# A nanobody interface on a RelE/ParE family toxin

The starting design was a nanobody (VHH) modelled against a type II toxin-antitoxin system RelE/ParE family toxin from *Roseospira navarrensis*. All structures and binding outcomes described here came from computation, and none was measured. Residues are numbered sequentially along each chain, without an antibody numbering scheme.

Target: MRGRGRSRRSPVAESALRWASPALKALKAMPNPVRETVSFALVQARMGLTHLKAKPMKGLGPGVFEVALTHKGDAYRLIYTTRVEGVVFVAHCFVKKSTSGIKTPKHIIDAAEQRLKNF

Starting design: QVQLVESGGGSVQAGGSLRLSCAASGSSFSFFLMGWYRQAPGKQRELVAAIINGRYEIYADFVKGRFTISRDNAKNTVYLQMNSLKPEDTAVYYCKAELDSDPWFNVKDFYWGQGTQVTVSS

Folding the sequences together gives this model.
């Protein structure tokens, strides 16, 4: 049964989960333990909550979060936004190998920024 | 195809306890999410607690510490232990289950129970 006016603001209402296509493809290629943790973080975001490892991303505007996890020495990152009521949009998901620096590479930030403008 | 049957609601005095149960029948699927929501008259339905992937527990801020969610995976049953109940906990409590058909996308198959009334008097 579908209702009209489903955007009636509820901080714990189910948000729609939407993906930049490359982000979803990248997540599907990740190890199962990483995918499970990302899934948990996104379910919390859908429900208006924030996972312990989700931190605001500086420079990408309000309501943008990065989840950082480590699995077998590799760093995995998820970038999503909740800036649009009723929507959780996943802009990027990627792996940083252990030989990389701690900063997110510029091309990743630029890709996420572009996707955040157009979703 | 899946039916959710809540039980354990009722009336208690403030400070009391209740244990809600929700049994899923007609299916042996592993649910991605099982959880409890509540709705008081004139208010939107809100999350109380949920178990994701049968292991990750989440709680709404207003009930954390007083309520405990648990699941019996063999029975496809979820429980909500409600302690230190307050009058503001008065609501209809609904069980929800989301089917594990594609946990990486929007959930397309979900089920609600009919609800069980919890009334907490001063």
């Amino acid at each position: 049964m579908r209702g009209r006016g489903r955007s009636r603001r509820s901080p714990v209402a189910e948000s729609a989960l939407r993906w930049a296509s490359p982000a979803l493809k990248a997540l599907k290629a990740m190890p199962n333990p990483v995918r499970e943790t990302v899934s948990f973080a996104l379910v919390q975001a859908r429900m208006g909550l924030t996972h312990l490892k989700a931190k605001p991303m500086k420079g990408l505007g309000p309501g943008v979060f990065e989840v950082a996890l480590t699995h077998k020495g590799d760093a995995y990152r998820l970038i999503y936004t909740t800036r649009v009521e009723g929507v959780v949009f996943v802009a990027h998901c990627f792996v940083k190998k252990s030989t990389s620096g701690i900063k997110t590479p510029k091309h990743i930030i630029d890709a996420a920024e572009q996707r955040l403008k157009n979703f | 195809q899946v039916q959710l049957v809540e039980s354990g609601g009722g009336s208690v005095q403030a400070g009391g306890s209740l244990r809600l149960s929700c049994a899923a029948s007609g299916s042996s699927f592993s649910f991605f999410l099982m959880g409890w929501y509540r709705q008081a008259p004139g208010k939107q339905r809100e999350l109380v607690a949920a178990i994701i992937n049968g292991r990750y527990e989440i709680y709404a801020d207003f009930v954390k510490g007083r309520f405990t969610i648990s699941r019996d995976n063999a029975k496809n049953t979820v429980y909500l232990q409600m302690n230190s109940l307050k009058p503001e906990d008065t609501a209809v409590y609904y069980c929800k289950a989301e089917l594990d058909s594609d946990p990486w996308f929007n959930v397309k198959d979900f089920y609600w129970g009919q609800g069980t009334q919890v009334t907490v008097s001063s």

The binder's F32 (CDR1), L47 (framework) and I52, Y56 and I58 (CDR2) covered a helical face formed by target F40, V43, Q44 and M47. Binder R55, K96 and E98 made salt bridges with target E36, E14 and R46, respectively. In CDR3, W104 hydrogen-bonded to the backbone of target W19 and lay against L27, R35 and S39. Each variant was built on and compared with the template, the best design up to that point.

## CDR2 and CDR1 on the helical face

Y56W enlarged a CDR2 ring that rested on target F40. Under this swap, predicted affinity held steady, and the template was kept. The tryptophan reached target E36 as well as F40, and the binder's framework Q44 met target A13. The original ring probably already supplied most of the useful contact.

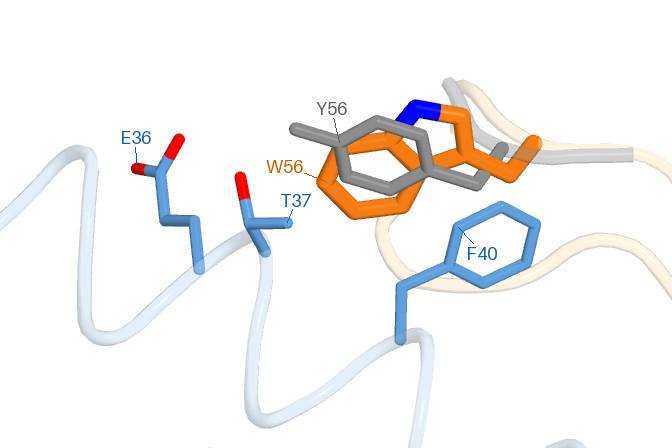
Y56W beside target E36, T37 and F40, with the old side chain in gray, the new one in orange and target residues in blue. Only one of the repeated predictions is pictured each time, with dashes for its possible hydrogen bonds; the text goes by what most predictions agree on, which may be fewer bonds.

I58L reshaped a CDR2 side chain touching target F40, Q44 and M47. If tested, it would be expected to come out level with the template. Leucine exchanged M47 for target L49, while binder Y56 gained target E36 and binder F105 lost target K28. This largely nonpolar patch seemed to accept either isomer.

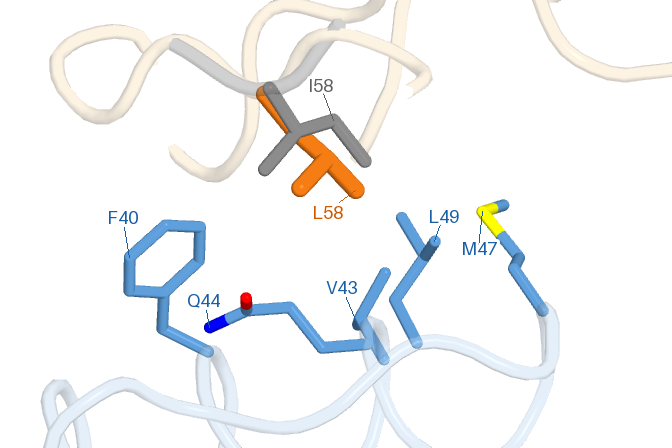
I58L with target F40, V43, Q44, M47 and L49.

F32N put a small amide in place of the CDR1 ring lying against target V43. Taken on its own, it appeared to disfavor binding in the prediction. The variant could not be placed reliably on the target. Asparagine probably covers valine poorly, and burying it there would cost hydrogen bonds to water.

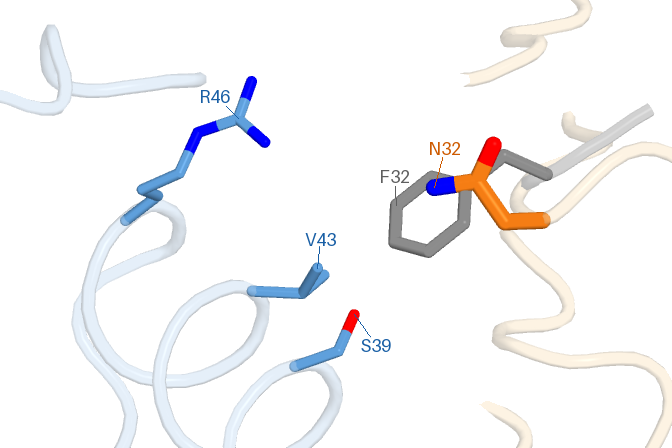
F32N with target S39, V43 and R46.

## CDR3 and CDR2 contacts

N106R replaced a CDR3 residue that touched L17 on a target strand. Introducing it left the computed affinity essentially unchanged. The arginine found no lasting partner, which suggested that the original L17 contact contributed little.

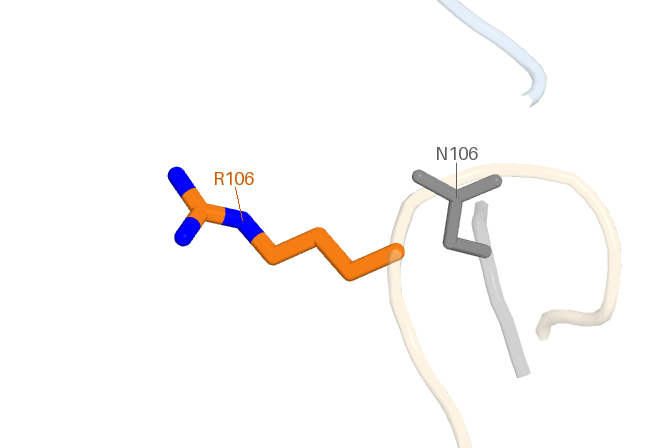
N106R, with the old binder laid onto the new pose and no target residue close enough to be drawn.

N53D/R55Q/I58V altered CDR2, where N53 grazed target E36 and S39, R55 paired with E36, and I58 met F40, Q44 and M47. The predicted effect on binding, judged against the template, was a reduction. No dependable binding mode emerged. Removing a positive charge and adding a negative one near E36 may have been unfavorable, although the shorter valine could also have contributed.

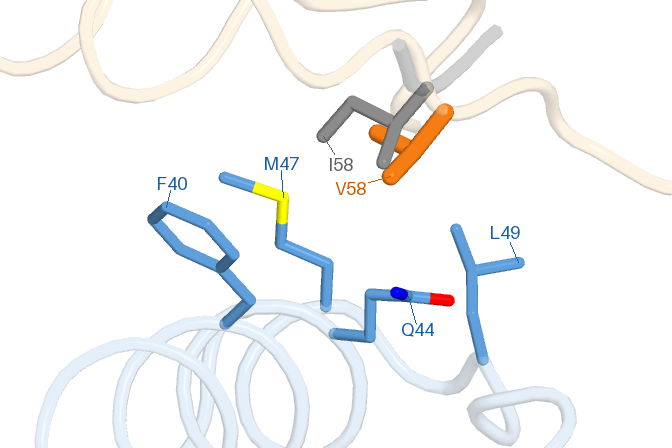
I58V with target F40, Q44, M47 and L49.

Y56L/I58N/N106Y changed two residues covering target F40, along with the one beside target L17. Under these swaps, predicted affinity fell sharply, and the binder's position became uncertain. Losing a ring and adding a polar group over F40 plausibly weakened the hydrophobic patch, but no swap was isolated.

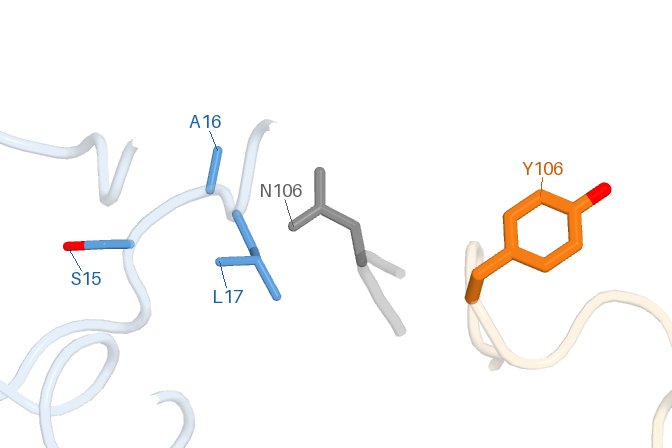
N106Y near target S15, A16 and L17, with the variant laid onto the earlier design's pose.

R55A/F105T/N106Q replaced the partner of target E36, the ring against target L24 and K28, and the residue touching target L17. If tested, this variant would be expected to fall behind the template. The model did not settle on a trustworthy arrangement. Alanine cannot form the E36 salt bridge, a possible cause that could not be separated from the CDR3 swaps.

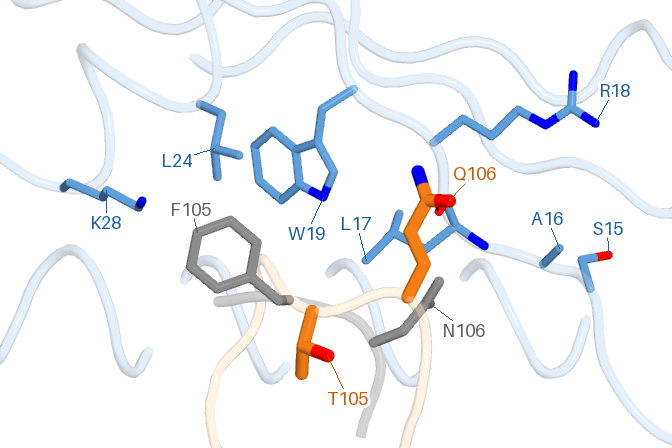
N106Q and F105T with target S15, A16, L17, R18, W19, L24 and K28.

## Around target V43

F32W enlarged the CDR1 ring on target V43. On its own, it appeared neutral for predicted binding, so the starting design remained the template. Tryptophan kept the V43 contact, while binder F110 gained target G5 and binder F105 left target L24 and K28. Set beside F32N, this suggested that a large nonpolar surface was useful here, with no benefit from further bulk.

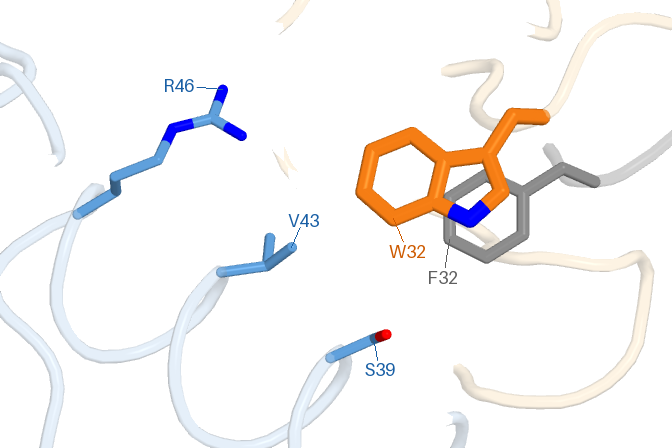
F32W with target S39, V43 and R46.

I52V removed one carbon from a CDR2 residue seated against target F40 and V43. Introducing it increased the computed affinity, and this variant became the template. Valine kept both contacts, and binder W104 additionally reached target L24. The smaller side chain may have let the binder settle more comfortably against the helix.

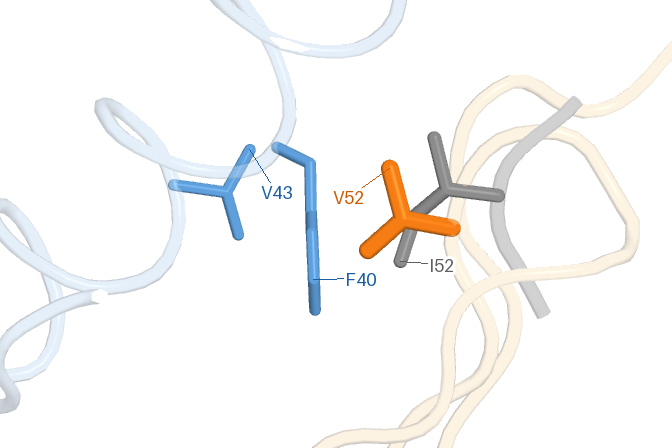
I52V with target F40 and V43.

## Aromatic residues and the target's N-terminal loop

F32Y/Y56I/F110M changed three rings. In the new template, F32 touched target S39 and V43, Y56 touched E36 and F40, and F110 in CDR3 skimmed the target loop from G3 to R6. The predicted effect on binding was a large reduction. The binder shifted, leaving Y32 with only V43, I56 with only F40, and M110 loosely near target E14 and R46. Binder Y37 also lost target V12, and binder I58 lost target V43 and Q44. The disruption was widespread and could not be assigned to one swap.

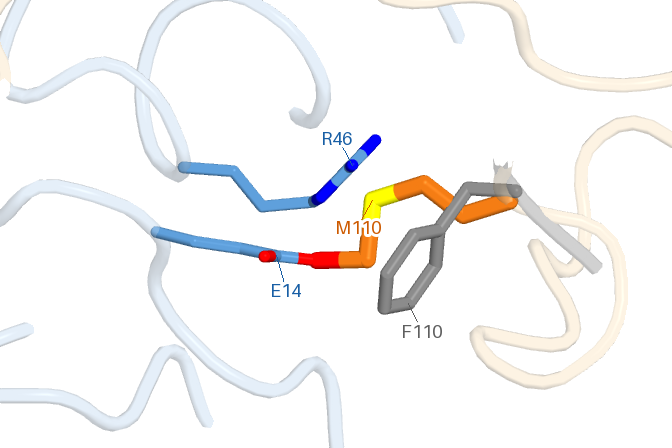
F110M near target E14 and R46, with the old binder laid onto the new pose.

E98Y/W104M/F110L lay entirely in CDR3. E98 paired with target R46 while sitting near the like-charged E14, W104 engaged target W19, L24, L27 and S39, and F110 brushed the N-terminal loop. Under these swaps, predicted affinity dropped steeply, and no reliable complex was obtained. Losing both a salt bridge and the broad tryptophan ring was a plausible cause, though their shares were unknown.

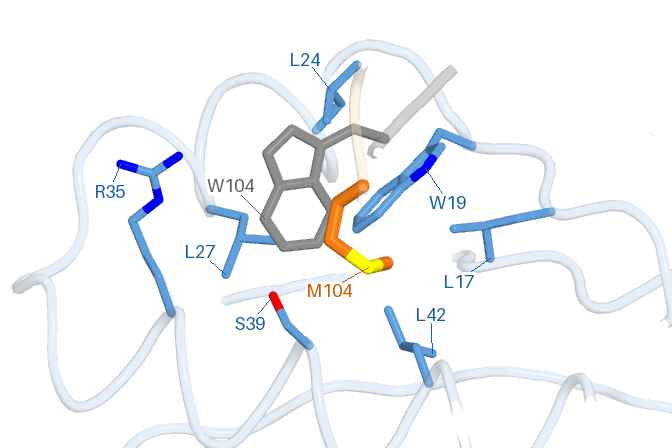
W104M with target L17, W19, L24, L27, R35, S39 and L42.

F110Y added a hydroxyl to the ring that lightly touched target G3 to R6. If tested, it should be about even with the template, according to the model. Tyrosine made firmer contact with G3, but this glycine-rich loop is probably flexible and may offer little to grip.

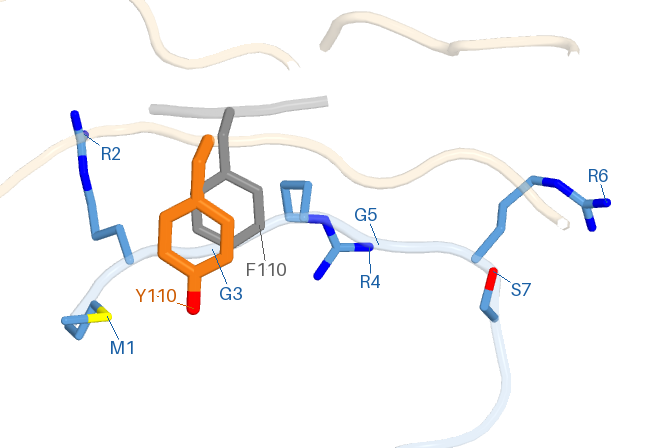
F110Y beside the target segment from M1 to S7.

## The helical face and the CDR3 periphery

L33F enlarged a CDR1 residue that only just reached target V43 and M47. Taken alone, it appeared to disfavor modelled binding and was not kept. The ring nevertheless lay against both residues, and binder R45 gained a backbone-to-backbone hydrogen bond with target A13. These added contacts did not explain the decline, although crowding was one possibility.

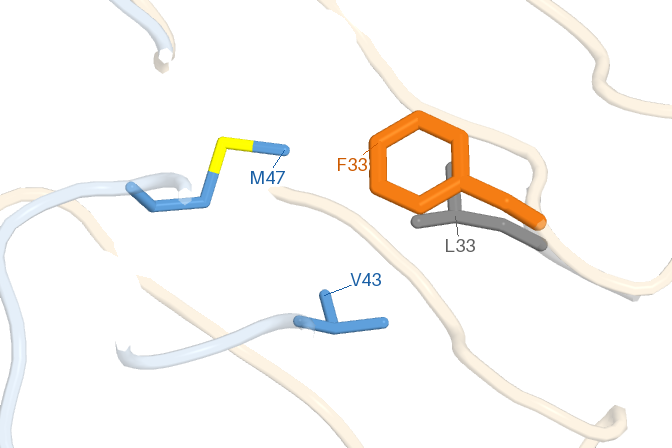
L33F with target V43 and M47.

Y56F/V107T/K108E removed the hydroxyl from the ring on target E36 and F40 and changed two CDR3 residues that had no consistent target contact. Introducing these swaps increased predicted affinity, and all three entered the template. F56 kept both contacts, T107 stayed free, and E108 came lightly against target G5 and R8. A less polar ring may suit F40, and glutamate may suit the arginine-rich loop better than lysine, but neither swap was examined alone.

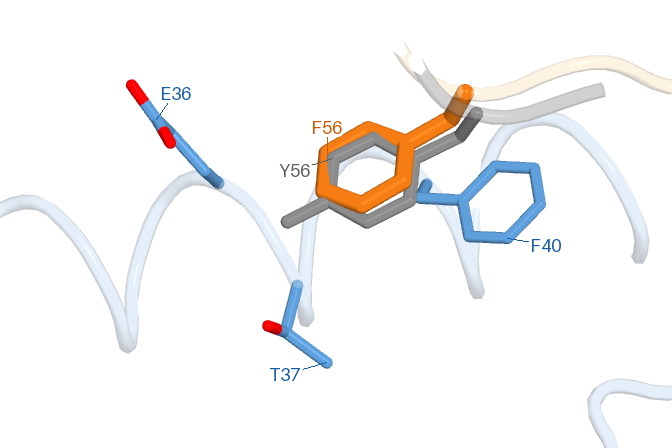
Y56F with target E36, T37 and F40.

R55K/P103R/F105G changed the partner of target E36, a CDR3 proline without a regular contact, and the ring resting on target L24. The predicted effect on binding was an improvement, and these swaps were carried forward. K55 preserved the salt bridge, R103 grazed target L17 and S39, and G105 grazed L17. Binder L33 closed on target V43 and binder N53 hydrogen-bonded to the backbone of E36, while binder I58 lost target V43 and F110 lost target S7. Removing proline and adding glycine may have let CDR3 relax, although the individual contributions were unresolved.

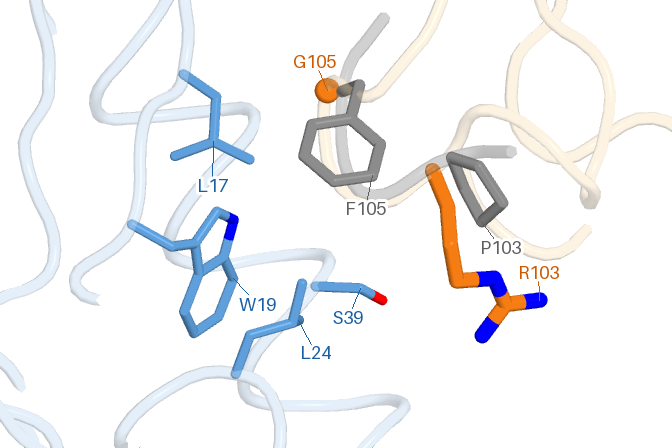
F105G and P103R with target L17, W19, L24 and S39.

## The resulting design

The best design overall carried I52V/R55K/Y56F/P103R/F105G/V107T/K108E. Its predicted binding was far better than that of the starting design, and its interface was modelled with moderate confidence.

Final design: QVQLVESGGGSVQAGGSLRLSCAASGSSFSFFLMGWYRQAPGKQRELVAAIVNGKFEIYADFVKGRFTISRDNAKNTVYLQMNSLKPEDTAVYYCKAELDSDRWGNTEDFYWGQGTQVTVSS

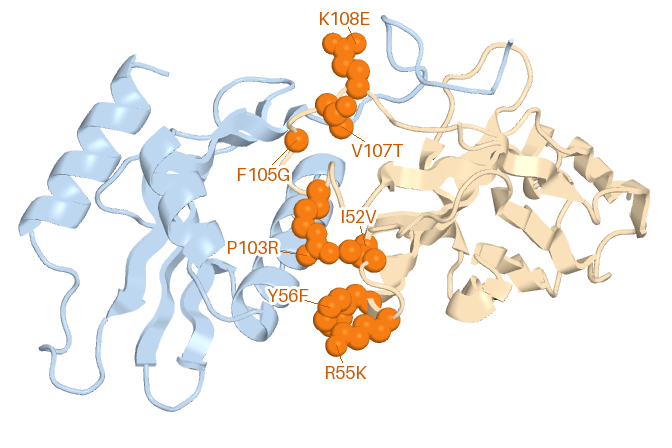
The whole final complex, with the target in pale blue, the binder in pale orange and side chains that differ from the start as orange spheres.

## What the predictions favor against this target

The predictions favored closely fitted nonpolar cover for target F40, V43 and M47. That meant phenylalanine or tryptophan at binder position 32, valine over isoleucine at 52, an aromatic ring at 56, and isoleucine or leucine at 58. Extra bulk brought no predicted gain at 32 or 56 and a loss at 33. Asparagine at 32 was also disfavored.

Around that patch, the favored designs kept a positive residue at 55 for target E36, K96 for target E14 and E98 for target R46. They also kept W104 against target W19, L24 and L27, while framework Y37, R45 and W112 met the target's P11 to E14 loop in the final model. The evidence for positions 55, 98 and 104, and against aliphatic residues at 56, came only from combined swaps, and K96 and the framework were never varied.

The periphery was more forgiving: arginine at 106 and tyrosine at 110 were tolerated, and the best design did without the ring at 105. Overall, the predictions favored preserving the hydrophobic patch, its flanking charge pairs and W104, and avoiding larger side chains chosen only to add contacts.